Antibody mutations against a bacterial S23 ribosomal protein

The target, a bacterial S23 ribosomal protein, has this sequence: MAQIQSHRDLIVWQKSMDMVVQVYQLSTHFPSTEIYRLTAQITRSAASVPANIAEGHARGSGKDYAHFLAIAKGSLMETETFLMLAVRLNYLSENQAHPTLYLITEISKMLTTLRNRILQSKN

The starting antibody has these heavy and light variable domains: VH: EVQLVESGGGLVQPGGSLRLSCAASGFTIDDYTMHWVRQAPGKGLEWVASIWPFFDMTYYADSVKGRFTISADTSKNTAYLQMNSLRAEDTAVYYCARGPSYSRSYYGRFDYWGQGTLVTVSS VL: DIQMTQSPSSLSASVGDRVTITCRASQSIRNRLAWYQQKPGKAPKLLIYSASNLQSGVPSRFSGSRSGTDFTLTISSLQPEDFATYYCQQLDGSKSTFGQGTKVEIK

The predicted pose of the binder on its target:
Amino acid sequence: MAQIQSHRDLIVWQKSMDMVVQVYQLSTHFPSTEIYRLTAQITRSAASVPANIAEGHARGSGKDYAHFLAIAKGSLMETETFLMLAVRLNYLSENQAHPTLYLITEISKMLTTLRNRILQSKN
Amino acid sequence: EVQLVESGGGLVQPGGSLRLSCAASGFTIDDYTMHWVRQAPGKGLEWVASIWPFFDMTYYADSVKGRFTISADTSKNTAYLQMNSLRAEDTAVYYCARGPSYSRSYYGRFDYWGQGTLVTVSS
Amino acid sequence: DIQMTQSPSSLSASVGDRVTITCRASQSIRNRLAWYQQKPGKAPKLLIYSASNLQSGVPSRFSGSRSGTDFTLTISSLQPEDFATYYCQQLDGSKSTFGQGTKVEIK
Repeated sequence: MAQIQSHRDLIVWQKSMDMVVQVYQLSTHFPSTEIYRLTAQITRSAASVPANIAEGHARGSGKDYAHFLAIAKGSLMETETFLMLAVRLNYLSENQAHPTLYLITEISKMLTTLRNRILQSKN
Repeated sequence: EVQLVESGGGLVQPGGSLRLSCAASGFTIDDYTMHWVRQAPGKGLEWVASIWPFFDMTYYADSVKGRFTISADTSKNTAYLQMNSLRAEDTAVYYCARGPSYSRSYYGRFDYWGQGTLVTVSS
Repeated sequence: DIQMTQSPSSLSASVGDRVTITCRASQSIRNRLAWYQQKPGKAPKLLIYSASNLQSGVPSRFSGSRSGTDFTLTISSLQPEDFATYYCQQLDGSKSTFGQGTKVEIK
């Protein structure tokens, strides 16, 4: 049995990629006047989440990994805020946004817990 | 060698409670998702609950939500299923199963199962 | 919730037969599907994961394939030890669902 370690094997990265896909799908409901405003901002912040997880994982030190996980968490909270804003602007209903907001909550818990574990350990 | 051993099954009256245990050896449950799957006599498999002990995240089938609680004690390397407000339709063999690791290749599957413990709910 | 419709519910076959079992998902689950074998009085045993990947130690006569939301387990040449009940399982998302099972019996 071969053991391969890359960011693609991490559940938190996989869920973050799923979240990005959902955000792109939801953003199709935004008015075209938002293409260079809210649409651009939410898709950028969403994509930054898995990107920073991958970068932190690739760096190899626990300090760097924890640093990039914190950056990923920040981008995740930015994405959440924009999604909630989209609901308040009536671009999305609460029901449309709920599955993605739930996934964001899961990812947020994973990032926080993983970062805390890294900072408590010797790595 | 990976092993899962369920215990705590038995006969209980409707409305009663039982706590099932799943003692794991050969791996650390903190690194894996853990699951309960049940099978009523002569029937198919039904997923019941899942826990990711490292993240303390839990998920339940609609049929048991609010009545059953999955938990883990990583110091004892044991997962639990607290079953309350039991009904006749909860009668089944309850299996504990190991899911994927968060720190290795995460591909959805239950690769190791216990031999099950019988729960009988009757008056 | 994602429903898994498994067919047939039972079949009779002879040693050496090619056996095909299908599962259909009610929505896309990508390749997030596993196949299990269960003999009477025993726990399920994993055969296939990610729709088509053979679990270590499982004979090569077992294979899995996907076409859209349709998934197939194939036993190329049925052996005496293959008479059992087979289940598919979807693992897309936070909840999981099993098919109803297919009992493979000796003819």

The site is mostly helical and spans two stretches of the target. One includes Asp9, Ile11, Gln14 and Asp18, and the other runs from Glu106 to Arg117. At the start, heavy CDR-H2 lies against Ile11 and the second stretch, while CDR-H3 and light CDR-L1 reach the first. Residues are numbered sequentially along each chain, not by an antibody scheme. All structures and binding changes here are computed, and none has been confirmed by measurement.

Design 1. Heavy Phe55Tyr, in CDR-H2, has a negative predicted effect. The original phenylalanine rests against target Met110 and Thr113 and makes a backbone hydrogen bond with Lys109. The tyrosine variant cannot be placed reliably on the target, so its contacts offer no explanation. The starting antibody remains the working design.

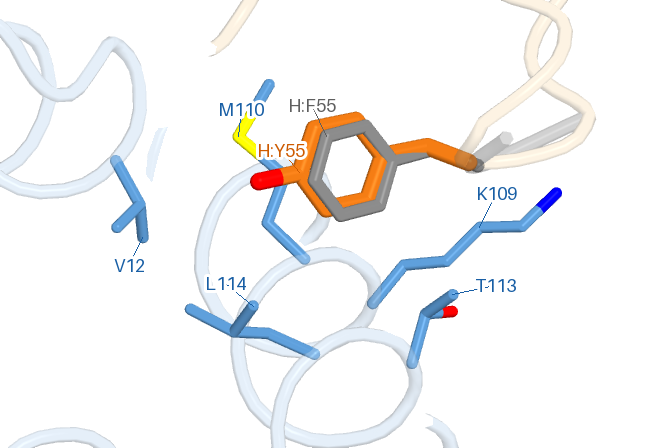
Heavy Phe55Tyr near target Lys109, Met110 and Thr113, with the old side chain gray, the new one orange and target residues blue. These views use one predicted model apiece and draw its polar contacts as dashes; a bond that most other predictions lack is treated as absent in the text.

Design 2. With heavy Ser103Arg and Tyr106Arg, both in CDR-H3, computed binding goes up sharply. Tyr106's contacts with target Asp9, Ile11 and Gln14 give way to an arginine near the like-charged Arg8. Arg103 grazes Asp9 and Leu10, where serine had no lasting contact. Meanwhile, heavy Phe55 gains packing on target Ile11, and heavy Tyr102 pairs backbones with it. The gain may come from this reseating, though neither mutation can be credited alone. Both enter the working design.

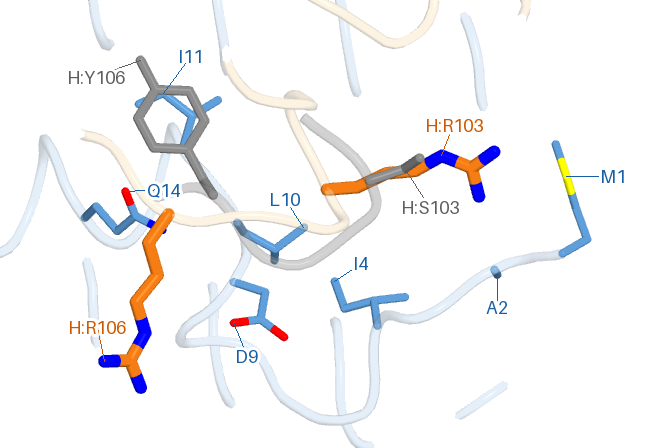
Heavy Ser103Arg and Tyr106Arg near target Asp9, Leu10, Ile11 and Gln14.

Design 3. Light Arg30Tyr, in CDR-L1, is expected to enhance affinity. The arginine's salt bridge with target Asp18 disappears, and tyrosine forms no stable replacement contact. However, heavy Trp52 now packs against target Met110, and light Asp92 makes a backbone hydrogen bond with target Lys15. The benefit therefore seems indirect, and the mutation is carried forward.

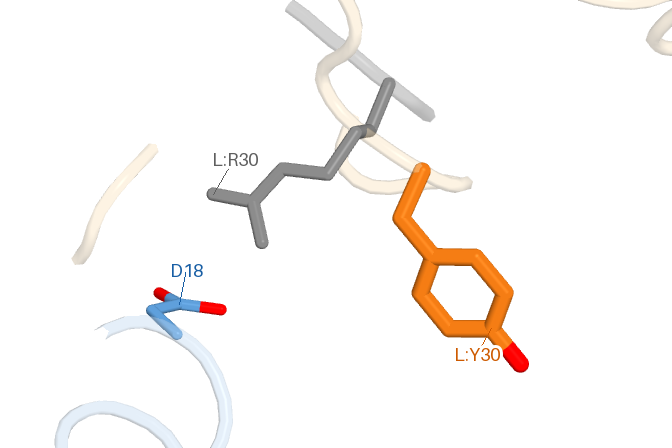
Light Arg30Tyr beside target Asp18.

Design 4. Heavy Tyr102Trp and light Asp92Asn together improve predicted binding. In CDR-H3, tryptophan keeps the backbone pairing with target Ile11 and adds packing against Leu10, Ile11 and Leu114, an aliphatic patch well suited to a broad ring. In CDR-L3, Asn92 gives up the bond with target Lys15. The new packing is the likelier source of the gain, but it is not tested separately. Both mutations join the working design.

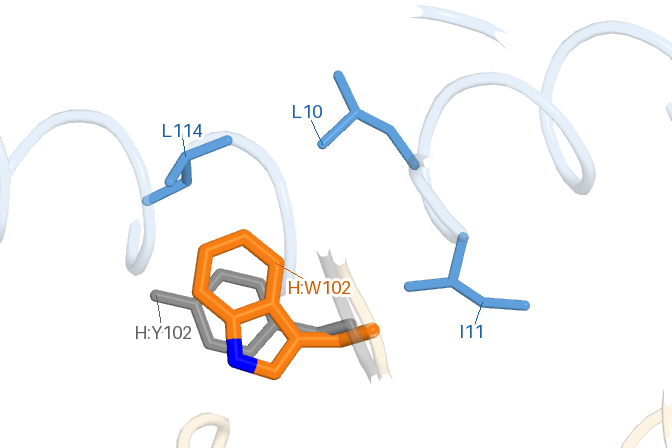
Heavy Tyr102Trp among target Leu10, Ile11 and Leu114.

Design 5. For heavy Phe54Leu, in CDR-H2, computed binding goes down. Phenylalanine covers target Thr113, Leu114 and Arg117 and makes a backbone hydrogen bond with Arg117. Leucine loses that bond and the Leu114 contact, and heavy Trp102 slips off target Ile11. Despite new contacts elsewhere, including a salt bridge from heavy Asp31 to target Arg117, the smaller side chain appears to fill the site less well. Phe54 stays.

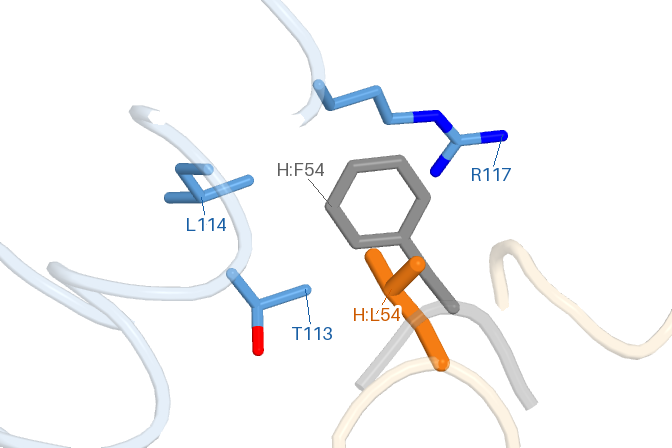
Heavy Phe54Leu against target Thr113, Leu114 and Arg117.

Design 6. Heavy Arg103Tyr with Ser105Asp is expected to hurt binding. Tyr103 packs against target Gln5, which arginine only brushes. Asp105, though, loses serine's backbone hydrogen bond with target Gln14, and heavy Trp102 leaves target Leu10. The pair also makes CDR-H3 more negative near target Asp9, which may add repulsion. Neither mutation is kept.

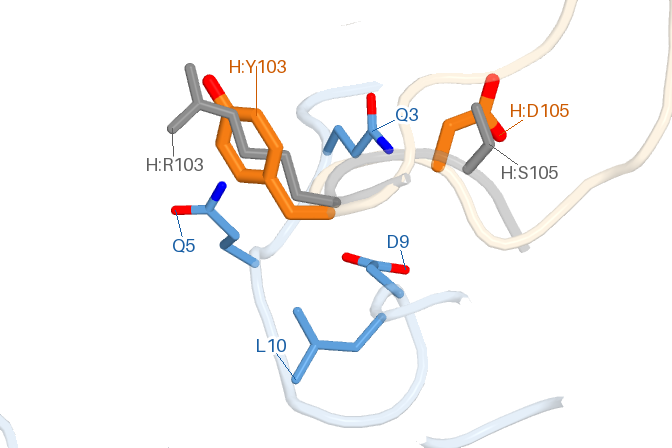
Heavy Arg103Tyr and Ser105Asp near target Gln5, Asp9 and Leu10.

Design 7. Combining heavy Trp52Asp with light Tyr30Asp reduces predicted binding. Trp52, in CDR-H2, lies against target Ile11 and Met110, whereas the short, charged aspartate holds no contact. Light position 30 loses only a faint touch on target Val21 and Gln25. Lost hydrophobic packing is the more plausible cause, and the working design is unchanged.

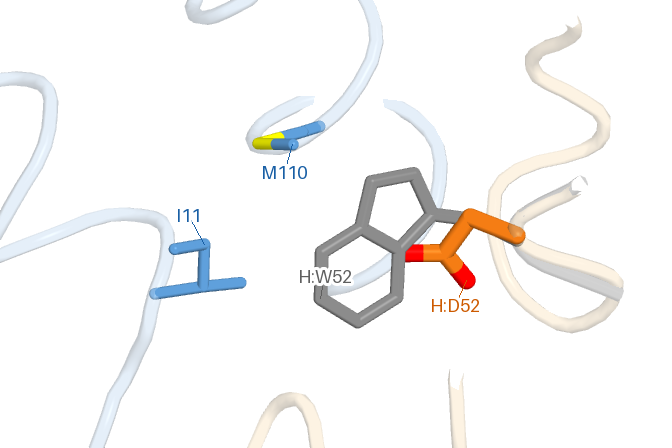
Heavy Trp52Asp beside target Ile11 and Met110.

Design 8. The predicted effect of heavy Phe55Leu with Ser101Met is strongly negative. In the working design, Phe55 spans target Ile11, Met110 and Thr113, while Ser101, in CDR-H3, hardly reaches target Asp9. The variant has no trustworthy binding geometry. Leucine may be a poor substitute for the flat ring, but methionine could also be responsible. Both are dropped.

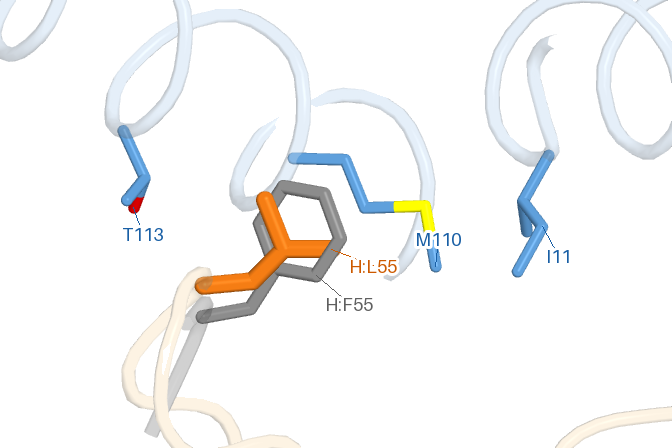
Heavy Phe55Leu near target Ile11, Met110 and Thr113.

Design 9. Heavy Phe54Tyr plus light Arg32Phe is expected to reduce affinity greatly. Tyr54 preserves the contacts with target Thr113, Leu114 and Arg117. In CDR-L1, however, Phe32 cannot replace arginine's salt bridge with target Asp18. Light Ser94 also loses its hydrogen bond to target Lys15, and heavy Trp102 its packing on Ile11. Suspicion falls mainly on the light mutation, without clearing the heavy one. The pair is set aside.

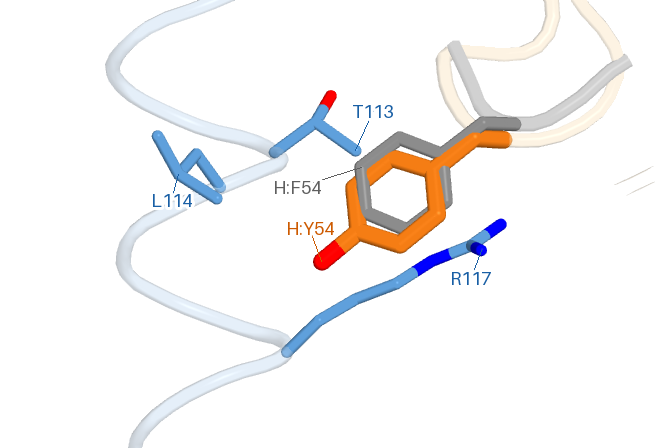
Heavy Phe54Tyr against target Thr113, Leu114 and Arg117.

Design 10. Heavy Phe55Tyr, now made in the current working design, lowers computed binding. The ring still meets target Ile11, Met110 and Thr113, but three heavy neighbors each lose a contact: Trp52 with Met110, Phe54 with Thr113, and Trp102 with Ile11. The extra hydroxyl may unsettle this closely packed aromatic cluster. Phe55 is retained.

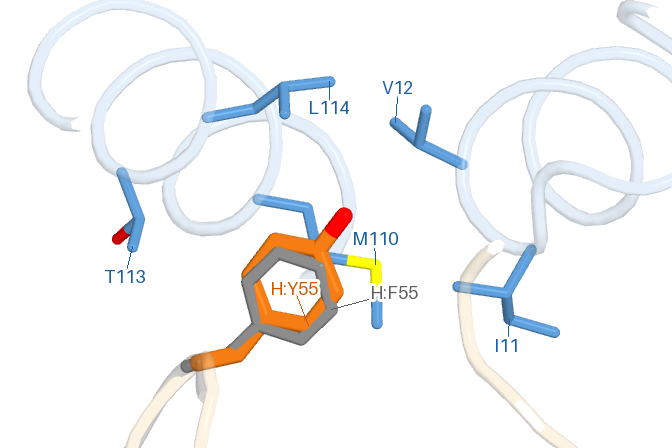
Heavy Phe55Tyr among target Ile11, Met110, Thr113 and Leu114.

Design 11. With heavy Asp56Gly and Ser101Asp, predicted binding is reduced. Gly56, in CDR-H2, keeps the backbone hydrogen bond with target Lys109, and the faint contact at position 101 shifts from target Asp9 to Ile11. Heavy Trp52 and Ser105 gain contacts, but heavy Phe55 leaves target Ile11 and heavy Trp102 leaves Leu10. These packing losses may outweigh the gains. Neither mutation is adopted.

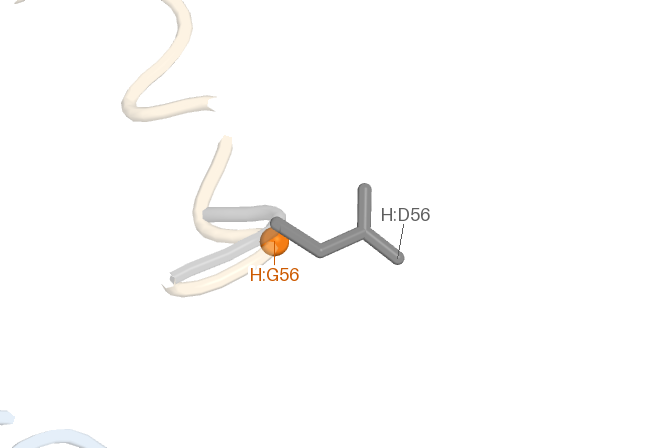
Heavy Asp56Gly, with no target residue close enough to be drawn.

Design 12. Computed binding falls steeply with heavy Phe55Arg and light Ser94Tyr. The pair removes both the ring on target Ile11, Met110 and Thr113 and the CDR-L3 serine that hydrogen-bonds to target Lys15 and Glu106. No dependable bound structure emerges. A charge on a hydrophobic patch and bulk at a small polar position are both plausible causes. The working design stands.

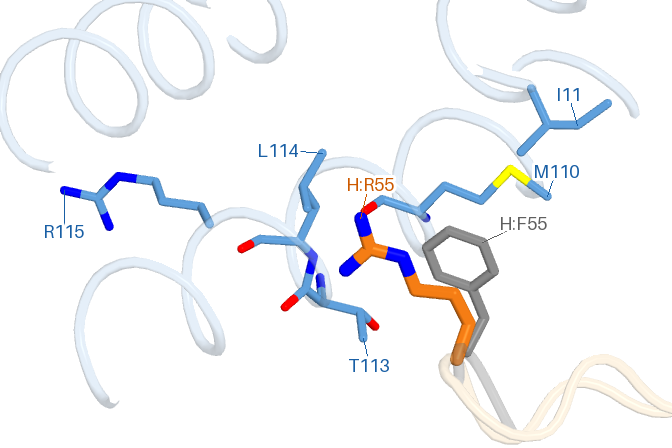
Heavy Phe55Arg, laid onto the earlier design's pose, near target Ile11, Met110, Thr113 and Leu114.

Design 13. Heavy Phe55Gln with light Tyr30Arg has a large negative predicted effect. The variant's placement is too uncertain to read contacts from. Polar glutamine is probably a poor match for target Ile11 and Met110, and the light mutation reverses the favorable step of design 3, so both may contribute. Both are discarded.

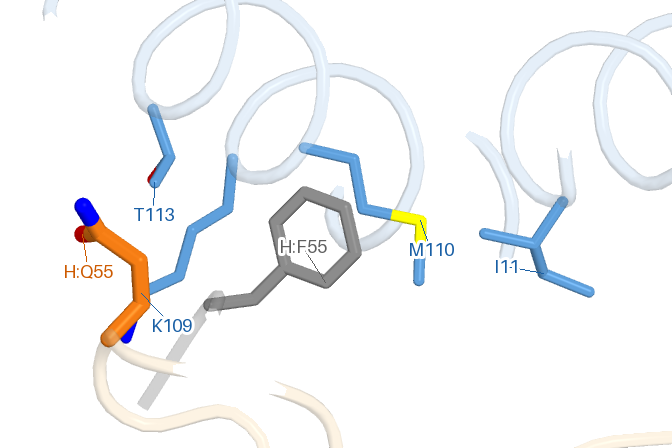
Heavy Phe55Gln, laid onto the earlier design's pose, near target Ile11, Lys109, Met110 and Thr113.

Design 14. Pairing heavy Phe55Ile with Arg103Phe greatly reduces predicted binding. Ile55 packs against target Lys109 and Met110 but no longer reaches Ile11 or Thr113, and Phe103, like the arginine, makes only glancing contacts. Heavy Phe54 loses its packing on target Thr113 and Leu114, and its backbone bond moves from Arg117 to Thr113. Hydrophobicity alone seems insufficient at position 55, although Phe103 may share the blame. Neither is carried forward.

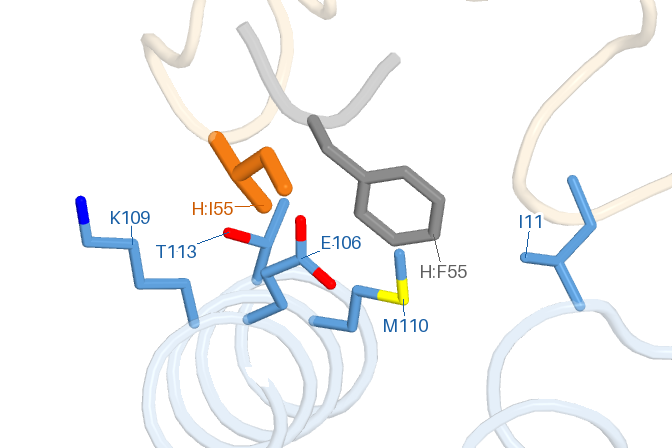
Heavy Phe55Ile near target Ile11, Lys109, Met110 and Thr113.

Design 15. Heavy Phe55Trp with Arg106Lys is expected to hurt binding badly. Tryptophan keeps phenylalanine's contacts and adds target Leu114, but heavy Trp102 loses Ile11. In the working design, Arg106 packs against target Arg8 and Asp9 and forms a salt bridge with Asp9. Lysine has the same charge yet sustains none of this. Crowding at 55, lost contacts at 106, or both could explain the drop, and the pair is not kept.

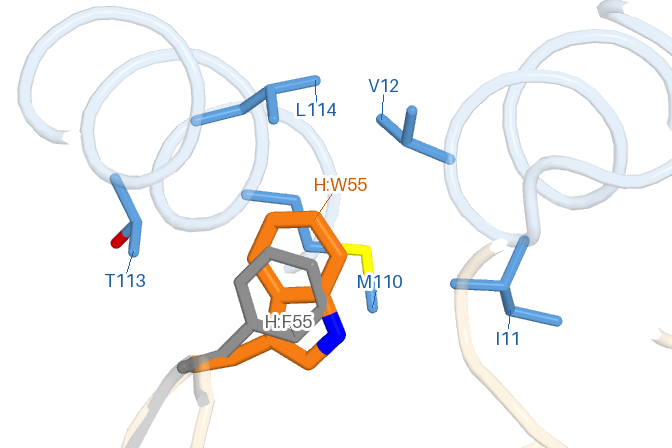
Heavy Phe55Trp among target Ile11, Met110, Thr113 and Leu114.

Design 16. For heavy Arg106Tyr, which restores the starting residue, the predicted effect is negative. Tyrosine packs against target Gln14 but gives up the packing on Arg8 and Asp9 and the salt bridge. This single mutation suggests that arginine's contacts outweigh any repulsion from target Arg8, and that it supplied part of the gain in design 2. Arg106 stays.

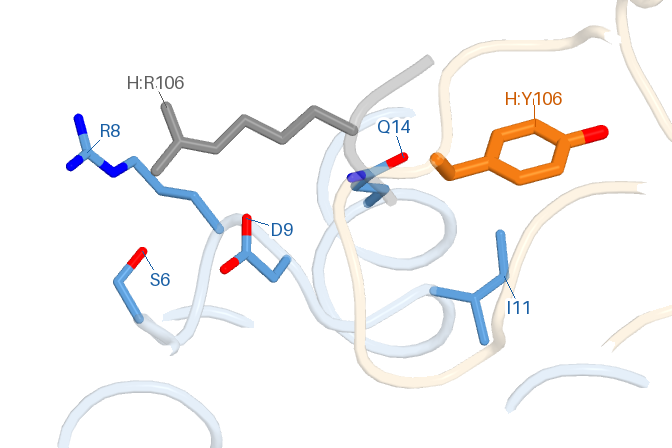
Heavy Arg106Tyr near target Arg8, Asp9, Ile11 and Gln14.

The best overall is design 4, which carries heavy Tyr102Trp, Ser103Arg and Tyr106Arg with light Arg30Tyr and Asp92Asn. Its interface is modelled with confidence, and its predicted binding is greatly improved over the start.

Its sequences are: VH: EVQLVESGGGLVQPGGSLRLSCAASGFTIDDYTMHWVRQAPGKGLEWVASIWPFFDMTYYADSVKGRFTISADTSKNTAYLQMNSLRAEDTAVYYCARGPSWRRSRYGRFDYWGQGTLVTVSS VL: DIQMTQSPSSLSASVGDRVTITCRASQSIYNRLAWYQQKPGKAPKLLIYSASNLQSGVPSRFSGSRSGTDFTLTISSLQPEDFATYYCQQLNGSKSTFGQGTKVEIK

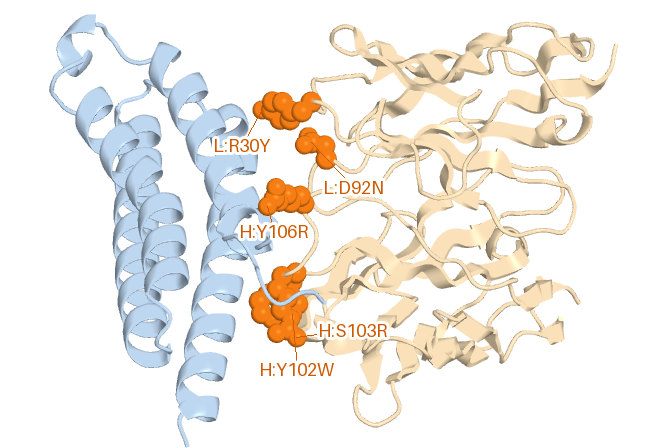
The whole final complex, with the target pale blue, the antibody pale orange and the side chains that differ from the start as orange spheres.

For this target, the predictions favor an aromatic cluster of heavy Trp52, Phe54, Phe55 and Trp102 over target Leu10, Ile11, Met110, Thr113 and Leu114. Shape appears to matter as much as hydrophobicity. Phenylalanine is preferred to leucine at 54 and to tyrosine at 55, and every other replacement at 55 also fares worse, though each comes with a second mutation.

Around that core, the favored design meets the target's charges with complementary partners: heavy Arg106 for Asp9, light Arg32 for Asp18, and heavy Asp30 for Arg117. Heavy Tyr59 and light Ser94 offer hydrogen bonds to target Glu106, with Ser94 also reaching Lys15. Of these residues, only Arg106 is tested alone. A salt bridge is not automatically a benefit, since light position 30 does better with tyrosine than with arginine.

The predictions argue against shrinking the core rings, adding polarity or charge to them, or trading away heavy Arg106 or light Arg32. Above all, they disfavor gaining a local contact while pulling the aromatic cluster off target Leu10 and Ile11.